# Design review: an antibody Fv against a Rodentolepis nana 14-3-3 protein

The target, a 14-3-3 domain-containing protein from Rodentolepis nana: MRYQSEVDTTNEEFKEKAREAYNEASSVASEVLSATNPVRLGLALNHSVFLYEIADDHKAACDMAHATLQEAVANLSETKKEGQPEVCIILQLLRDNLSIWSTDSVEDE

The starting Fv: VH: EVQLVESGGGLVQPGGSLRLSCAASGFTSDLAYYHWVRQAPGKGLEWVAYIFTYFDHTSYADSVKGRFTISADTSKNTAYLQMNSLRAEDTAVYYCARNDFLTSPYMDYWGQGTLVTVSS VL: DIQMTQSPSSLSASVGDRVTITCRASQSIYNLLAWYQQKPGKAPKLLIYSASRLQSGVPSRFSGSRSGTDFTLTISSLQPEDFATYYCQQYLSGRYTFGQGTKVEIK

Modelled complex:
């Protein structure tokens, strides 16, 4: 009980620093990288997973993953299939996360 | 109206080849998965392969890998399954199924199937 | 590959009975599981997705649940039209697998 509480306090400081870093990185990525850039997509994937799994902000995680998918799909017509296996993989992972996160009655493992 | 129509089934000898087609109509999304799912007589469903059409990304069940090739022609809204080196255990009804990438990764549209019989 | 073990392989029940079909995944698939109904001579029809979400047009007597790697399809009050074979399917990225099916016969 007490050990778990002290670990939780340390985790809250870690969470706040990570949140700030992700917010800053995501802001820069949206300014300088295209919506289909695999670095930007990978950052959005990791940022959304942090929001869901660590920050326990399920709405923000889902909103970020959904917005990332919609914007990327809207811009795929400019991106050709060659050299895009990373994009395909990241888009599938974002979609899978949204599917996983969309239920309110399923127990997590 | 949304429709999937399979064709190309028939009788073929072991070691032979056959090409199945799945013609899709009424769909508007370019981001589609086409699946082939087969069912041997009196048996359960077996997923065979998919193609994610925009990326030409494919996946195969181990039982068909190296023998079957899935492809798509987006200008014709048609998916294909090229089946080579056919064996008796490939005898089944072959269903085409489709899902759109953005809606879900599960198969919410199915055709009525085409029968493939591999027999001497 | 992720194996889906479905039980029972068949069952008989009376109209009005509660029927439960189970499916176990060989590893975690989260909630990425669908249930399909197949009647003789017909293509499968999607009933449930994301383990517990009811597809549009499917009667509310159907429900799905998850506990870890165990998944359950329940028919709360069996109707004559529910005579069919039911399949679970996992759809975690990359490869898909079906359970072997459960045939439901009405007495």
């Amino acid at each position: 009980m007490r050990y778990q509480s002290e670990v939780d306090t340390t985790n809250e400081e870690f969470k706040e620093k990570a949140r700030e870093a992700y917010n800053e990185a995501s802001s820069v990525a949206s300014e300088v990288l295209s919506a289909t850039n695999p670095v930007r997509l990978g950052l959005a994937l990791n940022h959304s997973v942090f929001l869901y799994e660590i920050a326990d902000d399920h709405k923000a995680a889902c909103d970020m993953a959904h917005a990332t998918l919609q914007e990327a799909v809207a811009n795929l017509s400019e991106t050709k299939k060659e050299g895009q296996p990373e994009v395909c993989i990241i888009l599938q992972l974002l979609r899978d996360n949204l599917s996983i996160w969309s239920t309110d009655s399923v127990e997590d493992e | 109206e949304v429709q999937l129509v399979e064709s190309g089934g028939g009788l073929v000898q072991p070691g032979g080849s056959l090409r199945l087609s799945c013609a899709a109509s009424g769909f508007t999304s370019d981001l589609a998965y086409y699946h082939w799912v087969r069912q041997a007589p009196g048996k359960g469903l077996e997923w065979v392969a998919y193609i994610f059409t925009y990326f030409d990304h494919t996946s195969y069940a181990d039982s068909v890998k190296g023998r079957f090739t899935i492809s798509a022609d987006t200008s014709k809204n048609t998916a294909y399954l090229q089946m080579n080196s056919l064996r008796a255990e490939d005898t089944a009804v072959y269903y085409c199924a489709r899902n759109d990438f953005l809606t879900s990764p599960y198969m919410d549209y199915w055709g009525q199937g085409t029968l493939v019989t591999v027999s001497s | 590959d992720i194996q889906m073990t479905q039980s029972p392989s068949s069952l008989s029940a009376s109209v009005g009975d509660r029927v439960t079909i189970t499916c176990r995944a060989s590893q975690s698939i989260y909630n990425l599981l669908a249930w399909y109904q197949q009647k003789p001579g017909k293509a499968p029809k999607l009933l449930i997705y994301s383990a517990s979400r009811l597809q549009s047009g499917v009667p509310s007597r159907f429900s799905g649940s998850r506990s870890g790697t165990d998944f359950t399809l329940t028919i709360s009050s069996l109707q004559p039209e529910d005579f069919a074979t039911y399949y679970c399917q996992q759809y975690l990225s990359g490869r898909y697998t079906f359970g072997q099916g459960t045939k439901v016969e009405i007495k």

The site is mostly helical. The starting heavy chain covers a hydrophobic patch formed by target L69, V73, L76, V87, C88 and L91, along with the polar Q92 and R95 beside it. The light chain sits around target S99, I100 and T103. Numbering is sequential along each chain. All structures and binding outcomes here are computed predictions, not assay results.

## Trial 1. Heavy-chain Y54→S

Heavy-chain Y54, in CDR-H2, rests against target L76 and hydrogen-bonds to the backbone of target L76 and T79. Y54→S greatly weakens predicted binding. No reliable bound arrangement emerges, probably because serine is too short to replace either the ring's packing or the hydroxyl's reach.

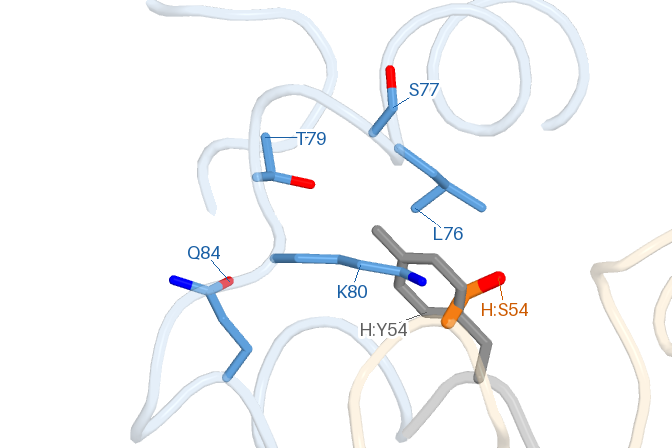
Heavy-chain Y54→S near target L76, T79 and K80, with the old side chain gray, the new one orange and target residues blue. The close-ups each come from a single predicted structure, whose polar contacts are dashed; some don't hold up in repeat predictions, and the text doesn't count them.

## Trial 2. Heavy-chain F55→T/P105→Q

Heavy-chain F55, in CDR-H2, lies against target L76, V87, C88 and L91, while P105, in CDR-H3, touches target R95. As for F55→T/P105→Q, the Fv is predicted to bind far worse. Its placement becomes uncertain. Removing a ring from the hydrophobic patch is a plausible cause, but the mutations are not tested separately.

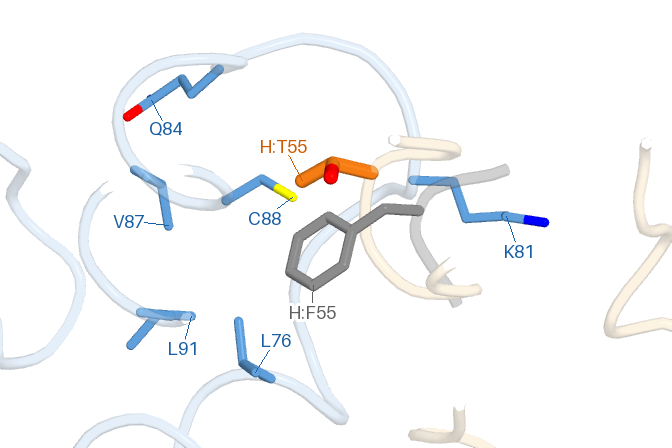
Heavy-chain F55→T among target L76, V87, C88 and L91.

## Trial 3. Heavy-chain D108→E

Heavy-chain D108, in CDR-H3, has no consistent target contact. Here D108→E keeps predicted binding about steady and is not retained. Glutamate preserves the charge and also stays off the target. Heavy-chain P105 loses its contact with target R95, apparently at little cost.

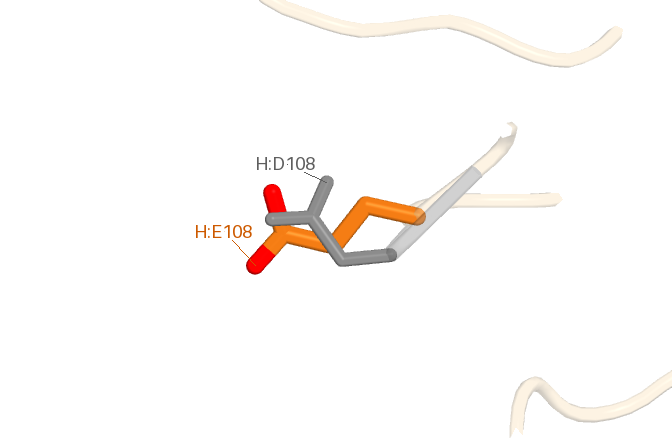
Heavy-chain D108→E, with no target residue near enough to draw.

## Trial 4. Light-chain S28→H

Light-chain S28, in CDR-L1, does not engage the target. S28→H leaves modelled binding essentially unchanged and is set aside. Histidine finds no lasting partner, and light-chain N31 loses its hydrogen bond to the target S99 backbone, suggesting that this bond matters little.

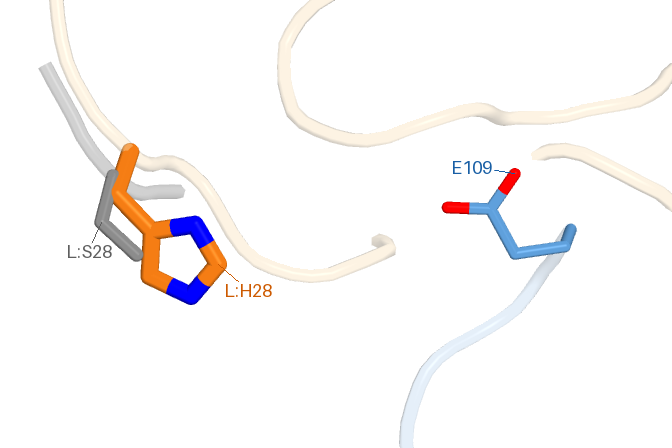
Light-chain S28→H near target E109.

## Trial 5. Heavy-chain N99→I/T103→G

Neither heavy-chain N99 nor T103, both in CDR-H3, holds a stable target contact. As for N99→I/T103→G, the Fv ends up with better predicted binding, and both mutations are carried forward.

Each new residue only grazes target R95. Light-chain L92 gains contact with target I100, while heavy-chain Y33 loses its hydrogen bond to target R95, and heavy-chain P105 its packing there. The bond from light-chain N31 to the target S99 backbone also goes. The benefit may come from a reshaped CDR-H3, but neither mutation can be credited alone.

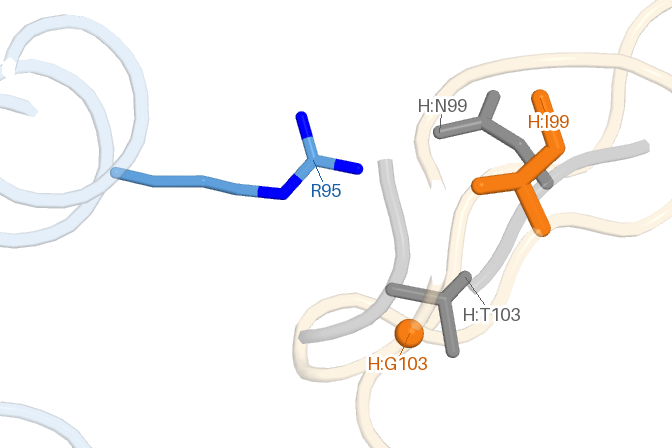
Heavy-chain N99→I/T103→G beside target R95.

## Trial 6. Heavy-chain F101→P

Heavy-chain F101, in CDR-H3, nestles among target L69, V73, L91, Q92 and R95, and its backbone hydrogen-bonds to that arginine. Here F101→P sharply lowers predicted binding relative to the best design so far. No dependable complex results. Proline removes the aromatic ring and constrains the backbone, and either could explain the loss.

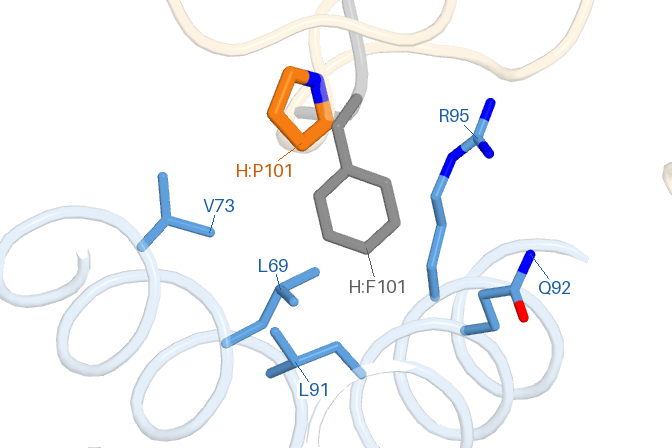
Heavy-chain F101→P among target L69, V73, L91, Q92 and R95.

## Trial 7. Heavy-chain D30→I

Heavy-chain D30, in CDR-H1, has no regular partner on the target. D30→I leaves computed binding about the same and is not kept. Isoleucine makes no lasting contact either, which may explain the indifference. Elsewhere, packing against target I100 passes from light-chain L92 to light-chain L32.

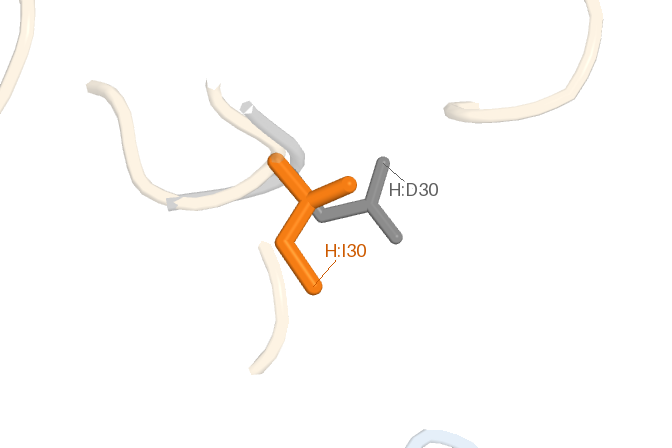
Heavy-chain D30→I, with no target residue within drawing range.

## Trial 8. Heavy-chain Y33→F/light-chain L92→F

Heavy-chain Y33, in CDR-H1, hydrogen-bonds to target Q92, and light-chain L92, in CDR-L3, touches target I100. With phenylalanine at both positions, the Fv is expected to bind far worse. It cannot be placed reliably. The missing hydroxyl rules out the bond to target Q92, but crowding near target I100 could also be responsible.

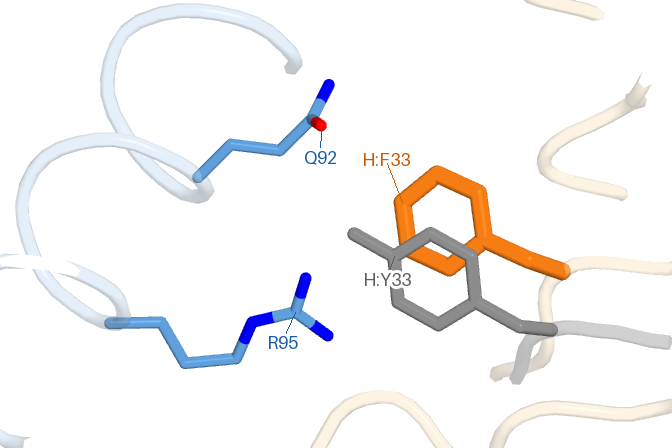
Heavy-chain Y33→F beside target Q92 and R95.

## Trial 9. Light-chain L32→H

Light-chain L32, in CDR-L1, leans on target S99 and T103. Here L32→H keeps predicted binding roughly level, so leucine stays. Histidine hydrogen-bonds to target S99 and packs against target S99 and I100. The new bond may only repay the cost of taking a polar group out of water.

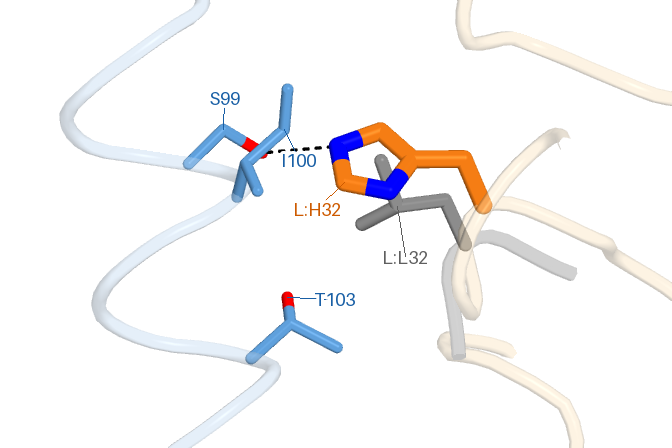
Light-chain L32→H beside target S99, I100 and T103.

## Trial 10. Heavy-chain F52→Y

Heavy-chain F52, in CDR-H2, sits against target C88 and Q92. F52→Y severely weakens predicted binding. There is no trustworthy complex to inspect, but the only addition is a hydroxyl, so the position probably lacks room for it or a partner to satisfy it.

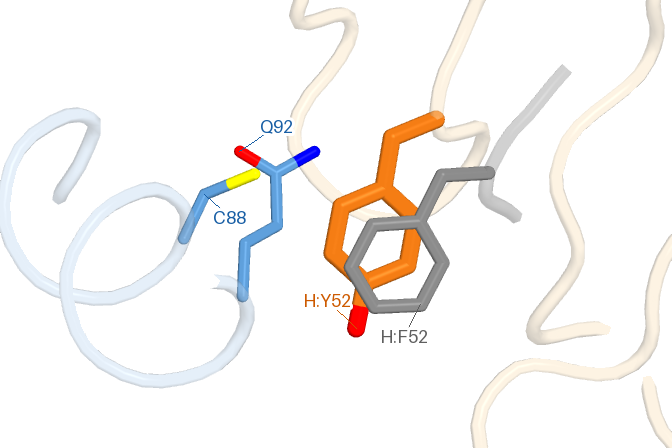
Heavy-chain F52→Y beside target C88 and Q92.

## Trial 11. Light-chain G94→T

Light-chain G94, in CDR-L3, makes no persistent target contact. As for G94→T, the Fv is predicted to bind better and becomes the best design so far. Threonine does not engage the target either, so the contacts do not explain the gain. Replacing a flexible glycine may steady the loop.

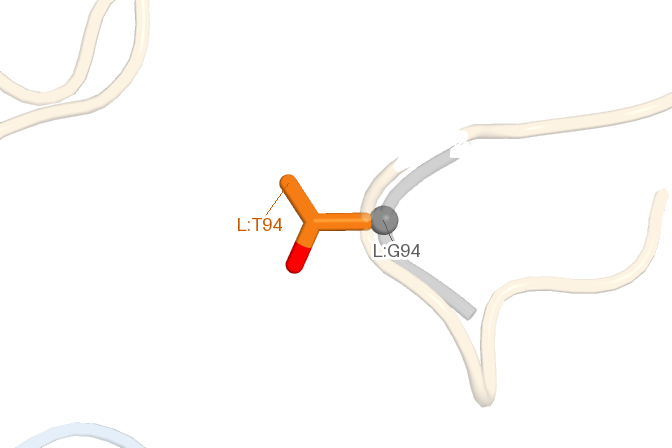
Light-chain G94→T, with no target residue close enough to show.

## Trial 12. Heavy-chain Y33→W/L102→Y

Heavy-chain Y33 hydrogen-bonds to target Q92, and heavy-chain L102, in CDR-H3, touches target V73. Here Y33→W/L102→Y lowers modelled binding drastically. The bound arrangement is unresolved. Both mutations add bulk and tryptophan lacks the bonding hydroxyl, so either could disturb the fit.

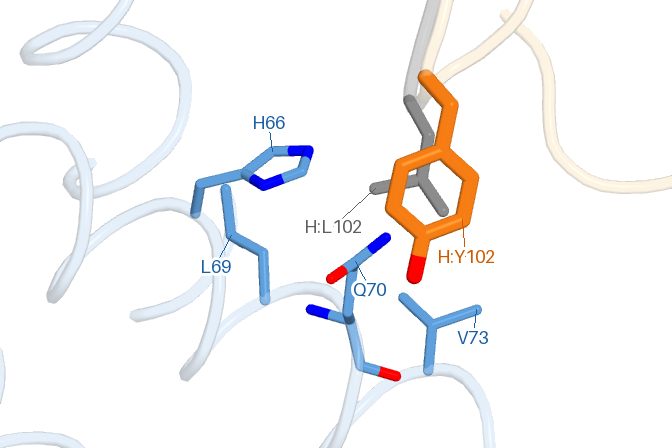
Heavy-chain L102→Y near target H66, L69, Q70 and V73.

## Trial 13. Heavy-chain F52→L

Heavy-chain F52 still contacts target C88 and Q92. F52→L strengthens predicted binding and is carried forward. Leucine keeps only the contact with target Q92, while heavy-chain Y33 gains packing against target R95 and heavy-chain L31 lets go of target L76. Together with the tyrosine result, this suggests a tight spot where a smaller nonpolar side chain lets its neighbours settle.

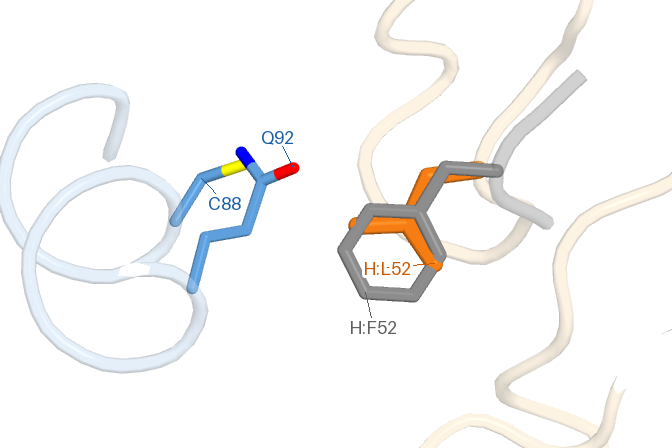
Heavy-chain F52→L beside target C88 and Q92.

## Trial 14. Heavy-chain H57→S

Heavy-chain H57, in CDR-H2, rests on target C88. As for H57→S, the Fv is expected to bind about as well as before, and histidine stays. Serine just brushes target C88 and Q92, and light-chain L32 loses contact with target T103. The histidine's packing seems to contribute little.

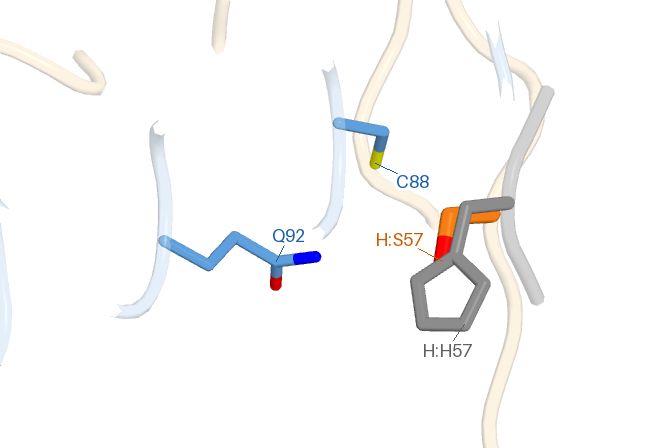
Heavy-chain H57→S near target C88 and Q92.

## Trial 15. Heavy-chain F101→L

Heavy-chain F101 spans target L69, V73, L91, Q92 and R95, with a backbone hydrogen bond to the last. Here F101→L lowers predicted binding. Leucine keeps the bond and the packing at target R95 but loses the other contacts. As the proline result also suggests, the broad ring appears to matter.

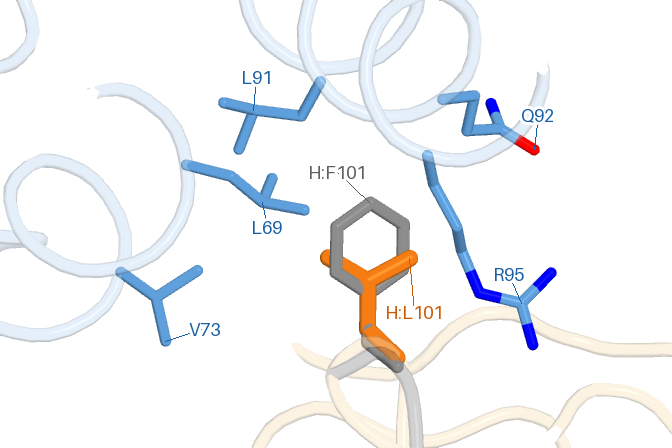
Heavy-chain F101→L among target L69, V73, L91, Q92 and R95.

## Trial 16. Heavy-chain L102→F

In the best design so far, heavy-chain L102 lies against target L69 and V73. L102→F weakens computed binding. Phenylalanine keeps both contacts and adds target Q70, so lost contacts are not the explanation. A rigid ring may fit this helix surface less comfortably than leucine.

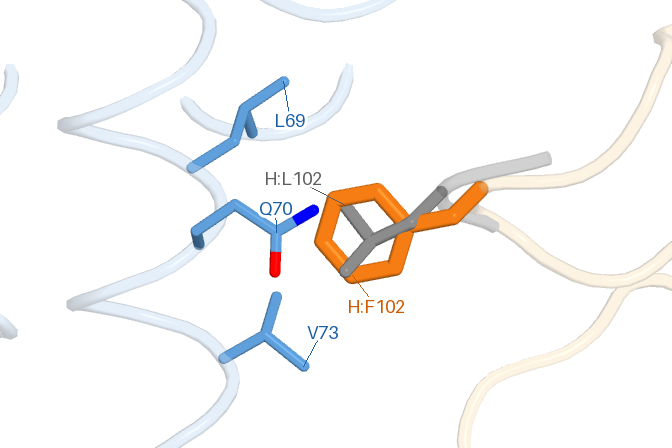
Heavy-chain L102→F beside target L69, Q70 and V73.

## Trial 17. Light-chain R95→P

Light-chain R95, in CDR-L3, has no sustained target contact. As for R95→P, predicted binding ends up about where it was, and the mutation is not kept. Proline also stays off the target, and light-chain L32 loses its contact with target T103, seemingly without much consequence.

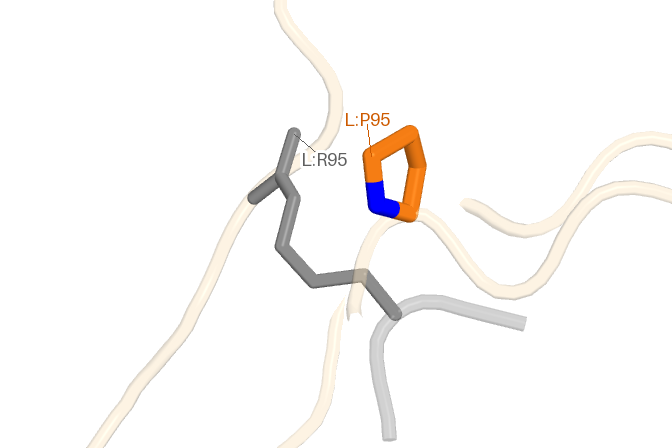
Light-chain R95→P, with no target residue near enough to appear.

## The final design

The best design overall comes from trial 13: VH: EVQLVESGGGLVQPGGSLRLSCAASGFTSDLAYYHWVRQAPGKGLEWVAYILTYFDHTSYADSVKGRFTISADTSKNTAYLQMNSLRAEDTAVYYCARIDFLGSPYMDYWGQGTLVTVSS VL: DIQMTQSPSSLSASVGDRVTITCRASQSIYNLLAWYQQKPGKAPKLLIYSASRLQSGVPSRFSGSRSGTDFTLTISSLQPEDFATYYCQQYLSTRYTFGQGTKVEIK

It carries heavy-chain F52→L/N99→I/T103→G and light-chain G94→T. Its predicted binding is far better than that of the start, and its interface is modelled with confidence.

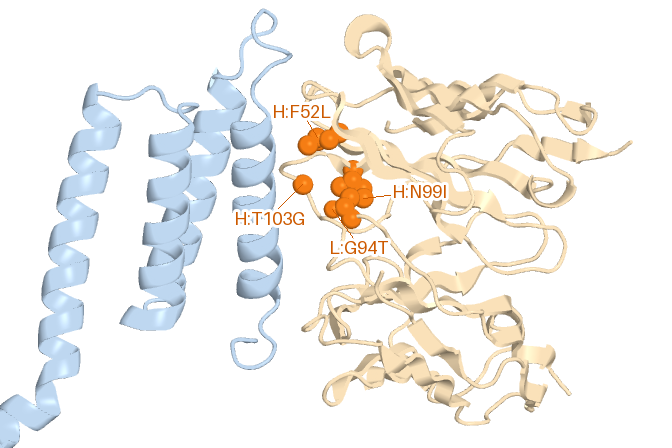
The final complex, with the target pale blue, the Fv pale orange and the side chains that differ from the start as orange spheres.

## What this target wants from a binder

The predictions favor heavy-chain aromatics over the hydrophobic patch: F101 across target L69, V73, L91, Q92 and R95, and Y54 against the target loop, where it finishes packed on L76 and K81 and bonded to the K80 backbone. Heavy-chain F55, on target L76, V87, C88 and L91, and heavy-chain Y33, bonded to target Q92, also look worth keeping, though both are changed only in pairs.

Beside these rings, the predictions prefer leucine at heavy-chain 52 and 102. They also favor heavy-chain I99 with G103, and light-chain T94, perhaps for loop shape. Light-chain Y30, N31, L32 and L92 cover target S99, I100 and T103, where an added hydrogen bond brings no clear predicted gain.

The modelled results argue against shrinking heavy-chain 54 or 101, placing proline at heavy-chain 101, or adding bulk at heavy-chain 52 or 102. More contacts alone do not ensure better predicted binding.